Fitting a helical minibinder to a Toprim domain-containing protein

A surface that mixes aromatic rings, small polar groups and charges of both signs poses an awkward chemical problem. A binder has to cover the greasy parts without stripping water from polar groups it cannot pair with. This was the problem at a largely helical site on a Toprim domain-containing protein from Candidatus Woesearchaeota. Every structure and binding outcome described here was predicted by computation rather than measured.

Target sequence, possibly one domain of the protein: MKEEDQKKDESVFLSEWISDVRTCDKAIIVEGTSDKRALAFFEIKNIFTLRRPLYLVCEEIAYKFKDAIILTDFDRKGKELYGKLNHELSQLGVRIDRRFREELFKETKLSQIEGLIRYWKRCSINKEL

Starting minibinder, 63 residues: DEELEEEYILTKVRKTHAYRQFKKAVARGAPLEEIGKYLRQTIEYKIEKAILLEMIRRARAAQ

Predicted starting complex, target first:
Amino acid sequence: MKEEDQKKDESVFLSEWISDVRTCDKAIIVEGTSDKRALAFFEIKNIFTLRRPLYLVCEEIAYKFKDAIILTDFDRKGKELYGKLNHELSQLGVRIDRRFREELFKETKLSQIEGLIRYWKRCSINKEL
Amino acid sequence: DEELEEEYILTKVRKTHAYRQFKKAVARGAPLEEIGKYLRQTIEYKIEKAILLEMIRRARAAQ
């Protein structure tokens, strides 16, 4: 009974998660341009990619923001990047809000941000038709 | 076709966002003008979402 509600809640979870990310005043770090495009589609701002030297990205973020959300991929490389970013940004006095990454990992099977739109299409549209 | 589906997803997010802003405004006792703004936005997005879903249904039926 309750397990059925959890499965049906994935679309609700994503809507609320994205809404929270849209309203936060935090830097949002993704690996590449495809990830940025996926988040920008949902009108999320303050998105930084890792297409530049890591130290430059971290310094730019530290200049503008007190908090950051790290949304690198959930694979081995993405976890490694998370650790480096967490260390560098913390050294610069930026707090890392871990909740968003952890919630996404826990509540979905999404492996990378660039797939967010495709993932949600399967969760939402096909069930509502 | 794919553009309709993407627009539907975006509208769904916009509705959820407006509704959560409405609930937060009520909870903190915001001015009635602010509460009304979020409620109107919620209703407008709900209508747009329903229209987009019907458009998707019709597009799929025509294939």
């Amino acid at each position: 009974m309750k397990e059925e509600d959890q499965k049906k809640d994935e679309s609700v979870f994503l809507s609320e998660w994205i809404s929270d990310v849209r309203t936060c005043d935090k830097a949002i770090i993704v690996e590449g341009t495809s990830d940025k495009r996926a988040l920008a589609f949902f009108e999320i701002k303050n998105i930084f990619t890792l297409r530049r030297p890591l130290y430059l990205v971290c310094e730019e973020i530290a200049y503008k923001f007190k908090d950051a959300i790290i949304l690198t991929d959930f694979d081995r490389k993405g976890k490694e990047l998370y650790g480096k970013l967490n260390h560098e940004l913390s050294q610069l006095g930026v707090r890392i809000d871990r909740r968003f990454r952890e919630e996404l990992f826990k509540e979905t099977k999404l492996s990378q941000i660039e797939g967010l739109i495709r993932y949600w299409k399967r969760c939402s549209i096909n069930k509502e038709l | 076709d794919e553009e309709l589906e993407e627009e539907y997803i975006l509208t769904k997010v916009r509705k959820t966002h407006a509704y959560r802003q409405f609930k937060k405004a009520v909870a903190r006792g915001a001015p009635l003008e602010e509460i009304g703004k979020y409620l109107r936005q919620t209703i407008e997005y709900k209508i747009e979402k329903a229209i987009l879903l019907e458009m998707i249904r019709r597009a799929r039926a025509a294939q």

The binder's first helix made most of the contacts. Its I9, L10 and V13 lay against a hydrophobic patch that included target F41, F42 and W120, with salt bridges on either side. The second helix met target E128 and L129. Each variant was compared with the parent sequence, meaning the best design up to that point, and all changes were to the binder.

E2R with Y8L, both in the first helix, was predicted to be worse. Binder E2 had formed a salt bridge with target K121, while Y8 had rested on target I125 and E128 and hydrogen-bonded to the latter. The variant could not be placed reliably, so the explanation is an inference: arginine would bring like charges together, and leucine lacks tyrosine's hydroxyl. Neither change was kept.

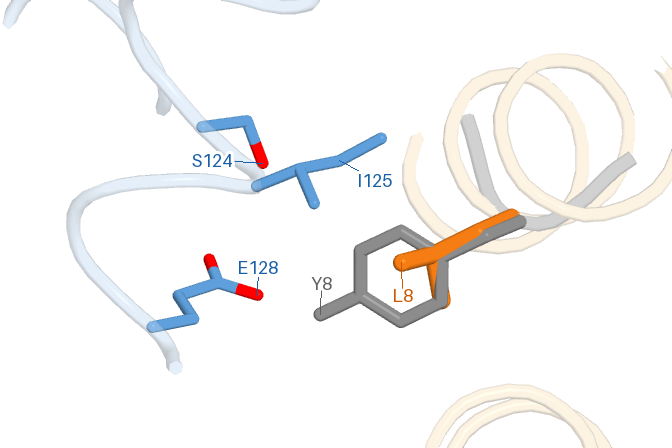
Y8L laid onto the parent's pose near target S124, I125 and E128, with the old side chain gray, the new one orange and target residues blue. Throughout, dashed lines are the polar contacts of just the one model drawn; the text counts only contacts that most of the models share.

Our model suggested that E2D with L53F left recognition of the target about the same. The shorter aspartate preserved the salt bridge to target K121. On the second helix, phenylalanine settled against target E128 and L129, which leucine had only grazed, but binder I56 lost its contact with L129 and R57 its hydrogen bond to the E128 backbone. Gains and losses may have cancelled, and the parent sequence stayed.

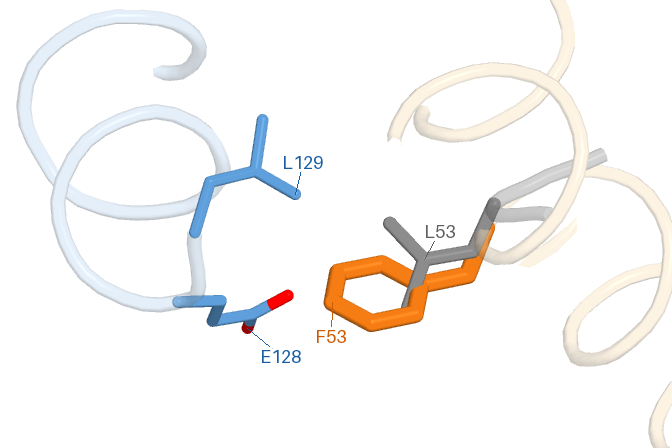
L53F beside target E128 and L129.

Once L10V and R60Y were in the sequence, predicted affinity was lower. Binder L10 had covered target F41 and F42, and R60 had leaned on target L129. Valine is shorter than leucine and less comfortable in a helix, which may have mattered, but no dependable arrangement emerged to show it. The pair was dropped.

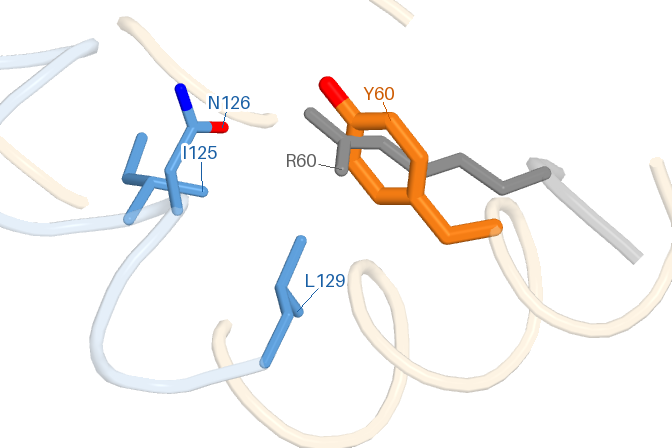
R60Y beside target I125, N126 and L129.

When E6N and T16F were introduced, the modelled complex was tighter. Asparagine stayed against target F41, gave up target I117, and replaced the salt bridge to target K121 with a hydrogen bond. Farther along the first helix, phenylalanine kept threonine's contacts with target S15 and E16 and extended to S19, which binder R20 now touched too. A broad ring can lie over the backbone and side-chain carbons of even polar residues, a plausible benefit here, though this variant could not apportion the credit. Both changes entered the parent sequence.

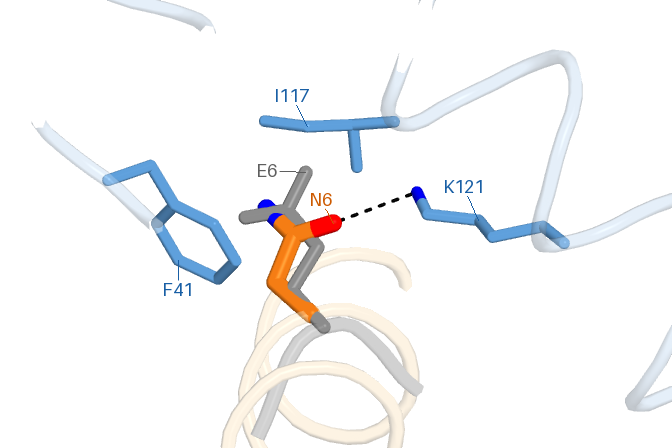
E6N beside target F41, I117 and K121.

For E5I, K12F and R14W together, the computed call was far worse, with no trustworthy placement on the target. Binder E5 had lain against target K121 and I125. K12 had hydrogen-bonded to target S11 and S124 and paired with target E128, and R14 had paired with target E43. Hydrophobic replacements could not supply those charges, which probably contributed to the loss. All were discarded.

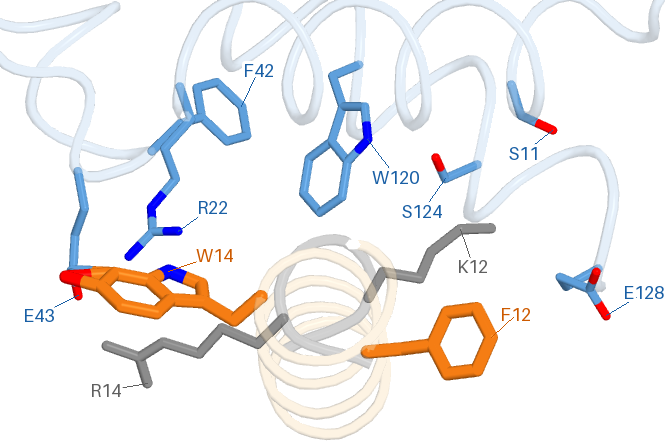
K12F and R14W among target S11, R22, F42, E43, W120, S124 and E128.

Our model suggested that N6I with R57F hindered recognition. Isoleucine still touched target F41 but could not hydrogen-bond to target K121. Likewise, phenylalanine stayed on target L129 but lost arginine's hydrogen bond to the backbone of target E128. A new salt bridge from binder E5 to target K121 apparently did not compensate, and the parent sequence was retained.

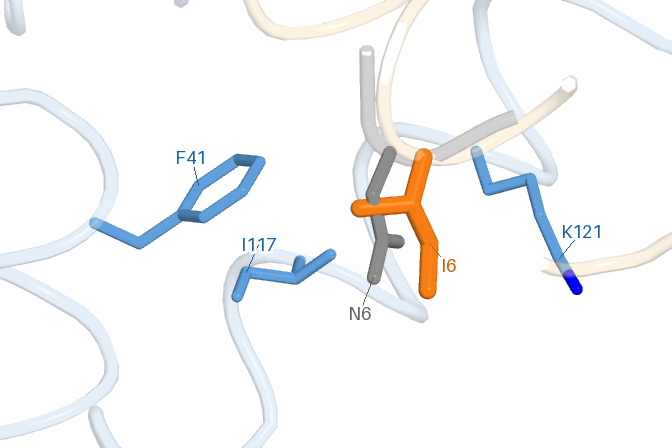
N6I beside target F41, I117 and K121.

With R14M, L53F and I56L in the sequence, affinity was expected to be lower. Methionine exchanged the salt bridge to target E43 for contact with target R22. On the second helix, F53 added contact with target L129, but L56 drew back from it and binder R57 lost its hydrogen bond. Since L53F had earlier appeared in a neutral pair, the other changes were the likelier culprits. None was carried forward.

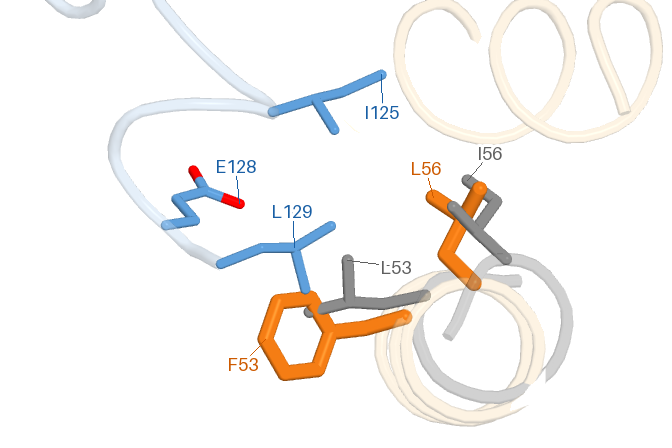
L53F and I56L beside target I125, E128 and L129.

When V13M was introduced, the predicted complex was far tighter. Valine had sat in the middle of the interface against target I18, R22, F42 and W120. Methionine kept these partners and also reached target S15, suggesting that its longer, flexible side chain filled the hydrophobic recess more completely. Its neighbours adjusted: binder K12 lost its hydrogen bond to target S11 but met W120, and binder H17 settled onto target S19. As the only change, V13M earned the credit and joined the parent sequence.

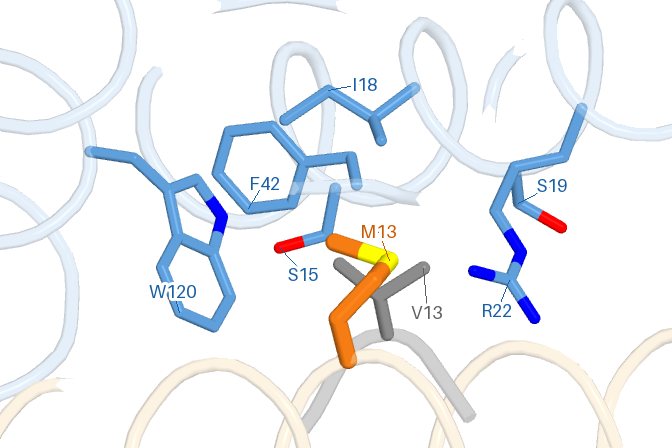
V13M among target S15, I18, S19, R22, F42 and W120.

For K12R, M13L and F16Q, the prediction was far worse. Leucine held target I18, F42 and W120 but no longer reached S15 or R22. Glutamine hydrogen-bonded to target S15 while uncovering E16 and S19. Arginine, despite keeping the positive charge, lost lysine's salt bridge to target E128 and its contact with W120. Even conservative changes can shed contacts, and the combined loss probably explains the result. The parent sequence stood.

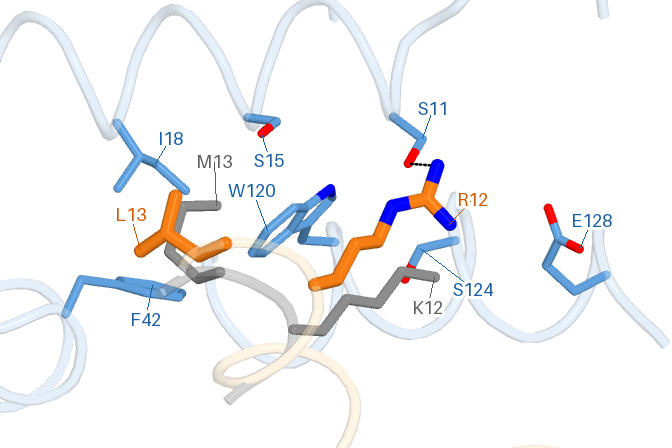
M13L and K12R among target S11, S15, I18, F42, W120, S124 and E128.

Our model suggested that N6D, K12P and F16T severely hindered recognition, and it found no convincing bound arrangement. Proline lacks the backbone NH that a helix relies on, so at position 12 it could have distorted the main binding helix as well as removing the partner of target E128. Threonine took away the ring over target S15, E16 and S19, while aspartate's effect near target F41 and K121 could not be separated out. The variant was set aside.

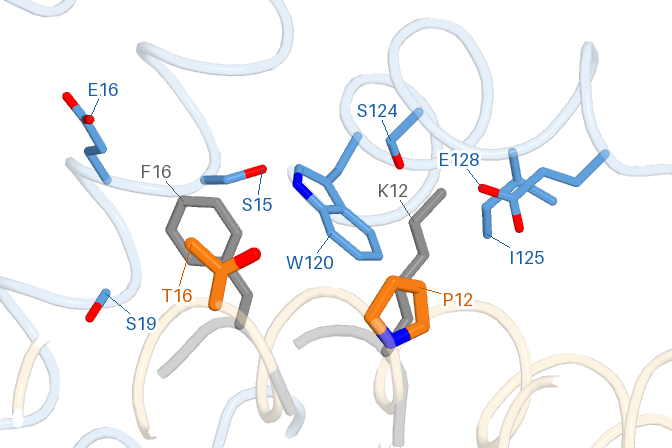
F16T and K12P laid onto the parent's pose near target S15, E16, S19, W120, S124, I125 and E128.

Once K15L, L32P and L53M were in place, predicted affinity was higher. Binder positions 15 and 32, in the first and second helices, had no persistent contact with the target before or after, and methionine gave up L53's contact with target L129. The contacts did not explain the gain. An effect on the binder's own shape was possible but not shown. All three changes passed into the parent sequence.

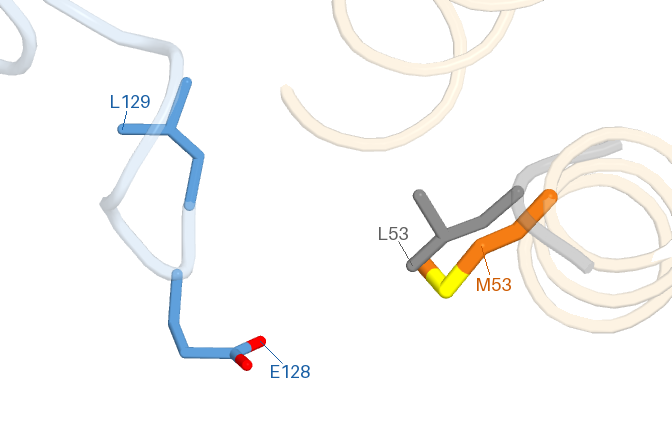
L53M with target E128 and L129.

When H17W was introduced, the modelled complex was far weaker. Histidine had hydrogen-bonded to target S19 while resting on S19 and R22. Tryptophan bonded instead to the backbone of target S15 and added contact with I18, but binder L10 lost target E43 and binder K24 lost its salt bridge to target D20. The larger ring may have disturbed the seating of the helix on both sides. Histidine was kept.

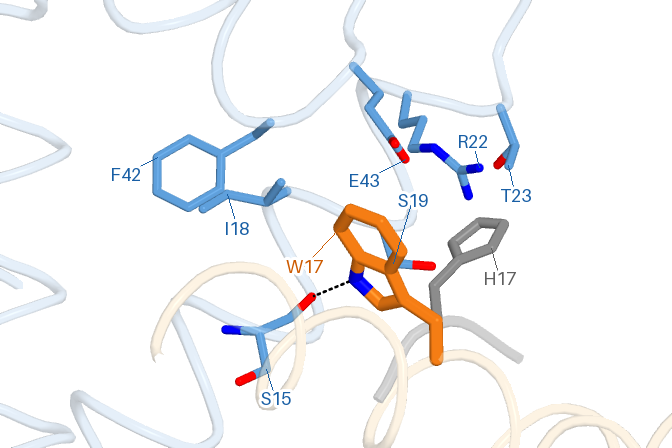
H17W among target S15, I18, S19, R22, T23, F42 and E43.

For M13F, R14Q and K49I, the computed call was worse. Phenylalanine retained methionine's partners and added target S19, but binder F16 lost that same serine, perhaps crowded by the rigid ring. Glutamine replaced the salt bridge to target E43 with hydrogen bonds to target R22 and E43. On the second helix, K49 had only brushed target E128, and isoleucine made no lasting contact. The parent sequence was unchanged.

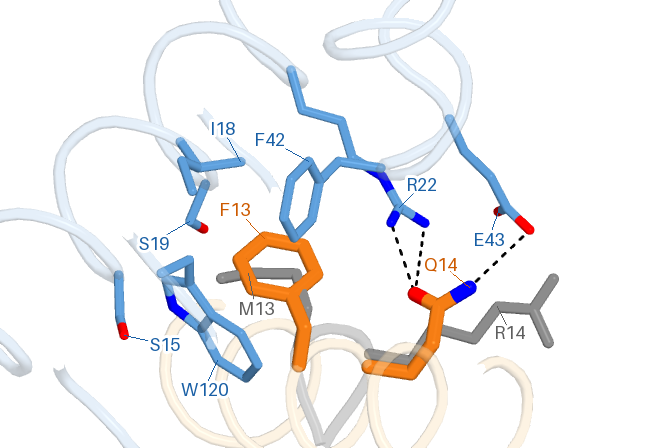
M13F and R14Q among target S15, I18, S19, R22, F42, E43 and W120.

Our model suggested that N6Q, F16Y and R20A greatly hindered recognition. Glutamine stayed on target F41, but the binder shifted, and tyrosine lay against target S11, W120 and L129, away from phenylalanine's former site. Alanine still touched target E16 but could not reproduce arginine's salt bridges to target E16 and D20. Losing that charge or adding the hydroxyl might have prompted the move. None of these changes was kept.

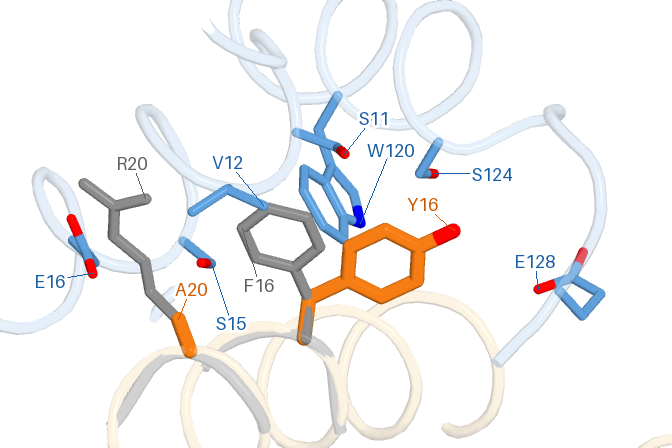
F16Y and R20A, with the old binder laid onto the new pose, near target S11, V12, S15, E16, W120, S124 and E128.

With L10F and R20A in the sequence, expected affinity was far lower. The new ring touched target F42 and E43, where leucine had touched F41 and E43, and the salt bridges from position 20 vanished again. The binder moved, pulling its F16 off target S15, E16 and S19. Both variants containing R20A had shifted, which suggested that arginine held the helix in position, although neither isolated it. The parent sequence remained.

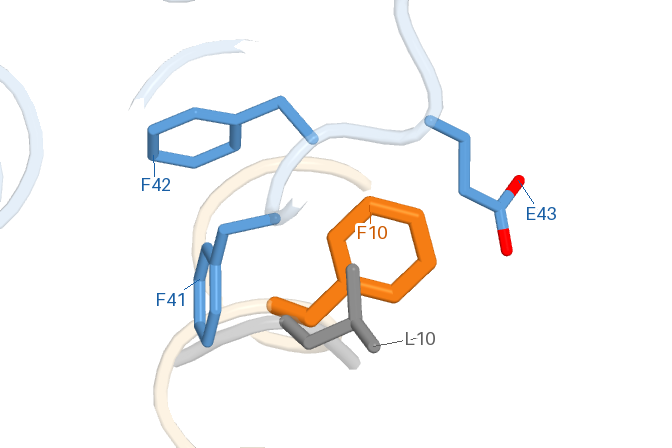
L10F beside target F41, F42 and E43.

When F16N was introduced, the predicted complex was far weaker. Asparagine touched target S15 and hydrogen-bonded to its backbone but left target E16 and S19, and binder M13 lost its own contact with that S15. This lone change showed the importance of position 16, where a hydrogen bond was apparently a poor substitute for the ring's broad coverage. Phenylalanine stayed.

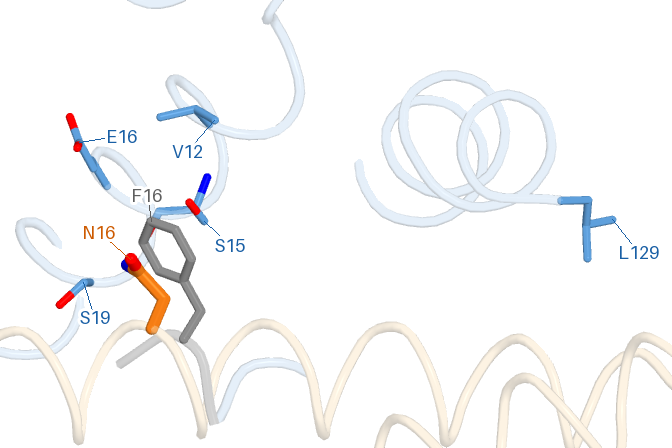
F16N among target V12, S15, E16, S19 and L129.

L10F with F16M was predicted to be far worse, and its position on the target was uncertain. Binder L10 had fitted against target F41 and E43, and F16 across target S15, E16 and S19. Extra bulk at the former site or the loss of a flat ring at the latter could have been responsible. Neither change was adopted.

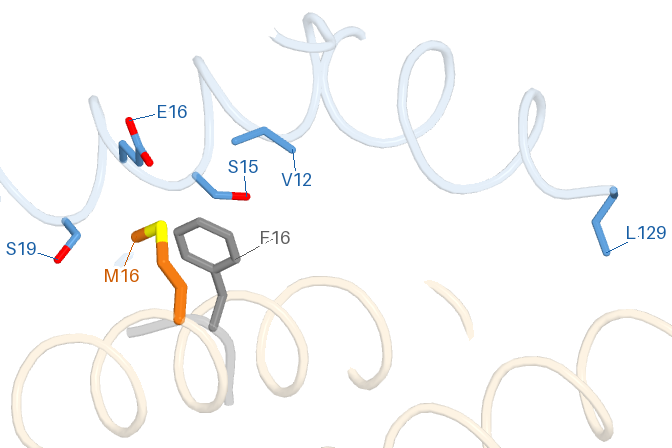
F16M among target V12, S15, E16, S19 and L129.

The best design carried E6N, V13M, K15L, T16F, L32P and L53M. It was predicted to bind far better than the starting design, with a confidently modelled interface.

Final sequence: DEELENEYILTKMRLFHAYRQFKKAVARGAPPEEIGKYLRQTIEYKIEKAILMEMIRRARAAQ

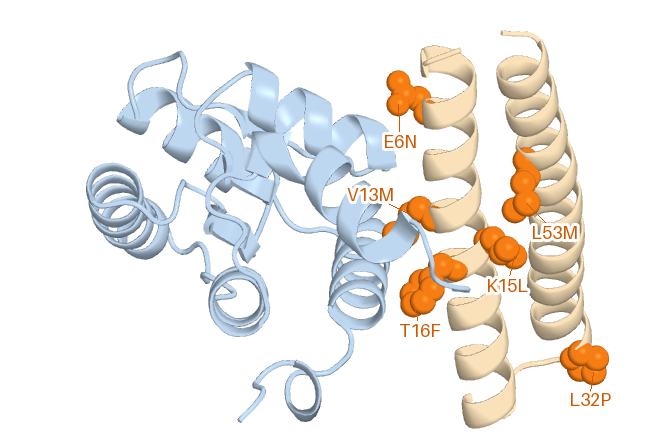
The whole final complex, with the target pale blue, the binder pale orange and side chains that differ from the start as orange spheres.

The predictions favored a binder whose first helix carried the interface. The clearest preferences, each isolated by a single change, were flexible methionine at position 13 against target S15, I18, F42 and W120, phenylalanine at 16 across target S15, E16 and S19, and histidine over bulky tryptophan at 17, beside target S19 and R22. Binder N6 and the aliphatic I9 and L10 covered target F41, while K12 hydrogen-bonded to the backbone of target S124.

Around that core, the favored design matched charges: binder E5 with target K121, R14 with target E43, R20 with target E16 and D20, and K24 with target D20. The predictions argued against a small polar residue at 16. Less directly, because the changes came in groups, they also argued against removing the positive charges at 12, 14 and 20, placing proline at 12, or exchanging L10 for valine or phenylalanine.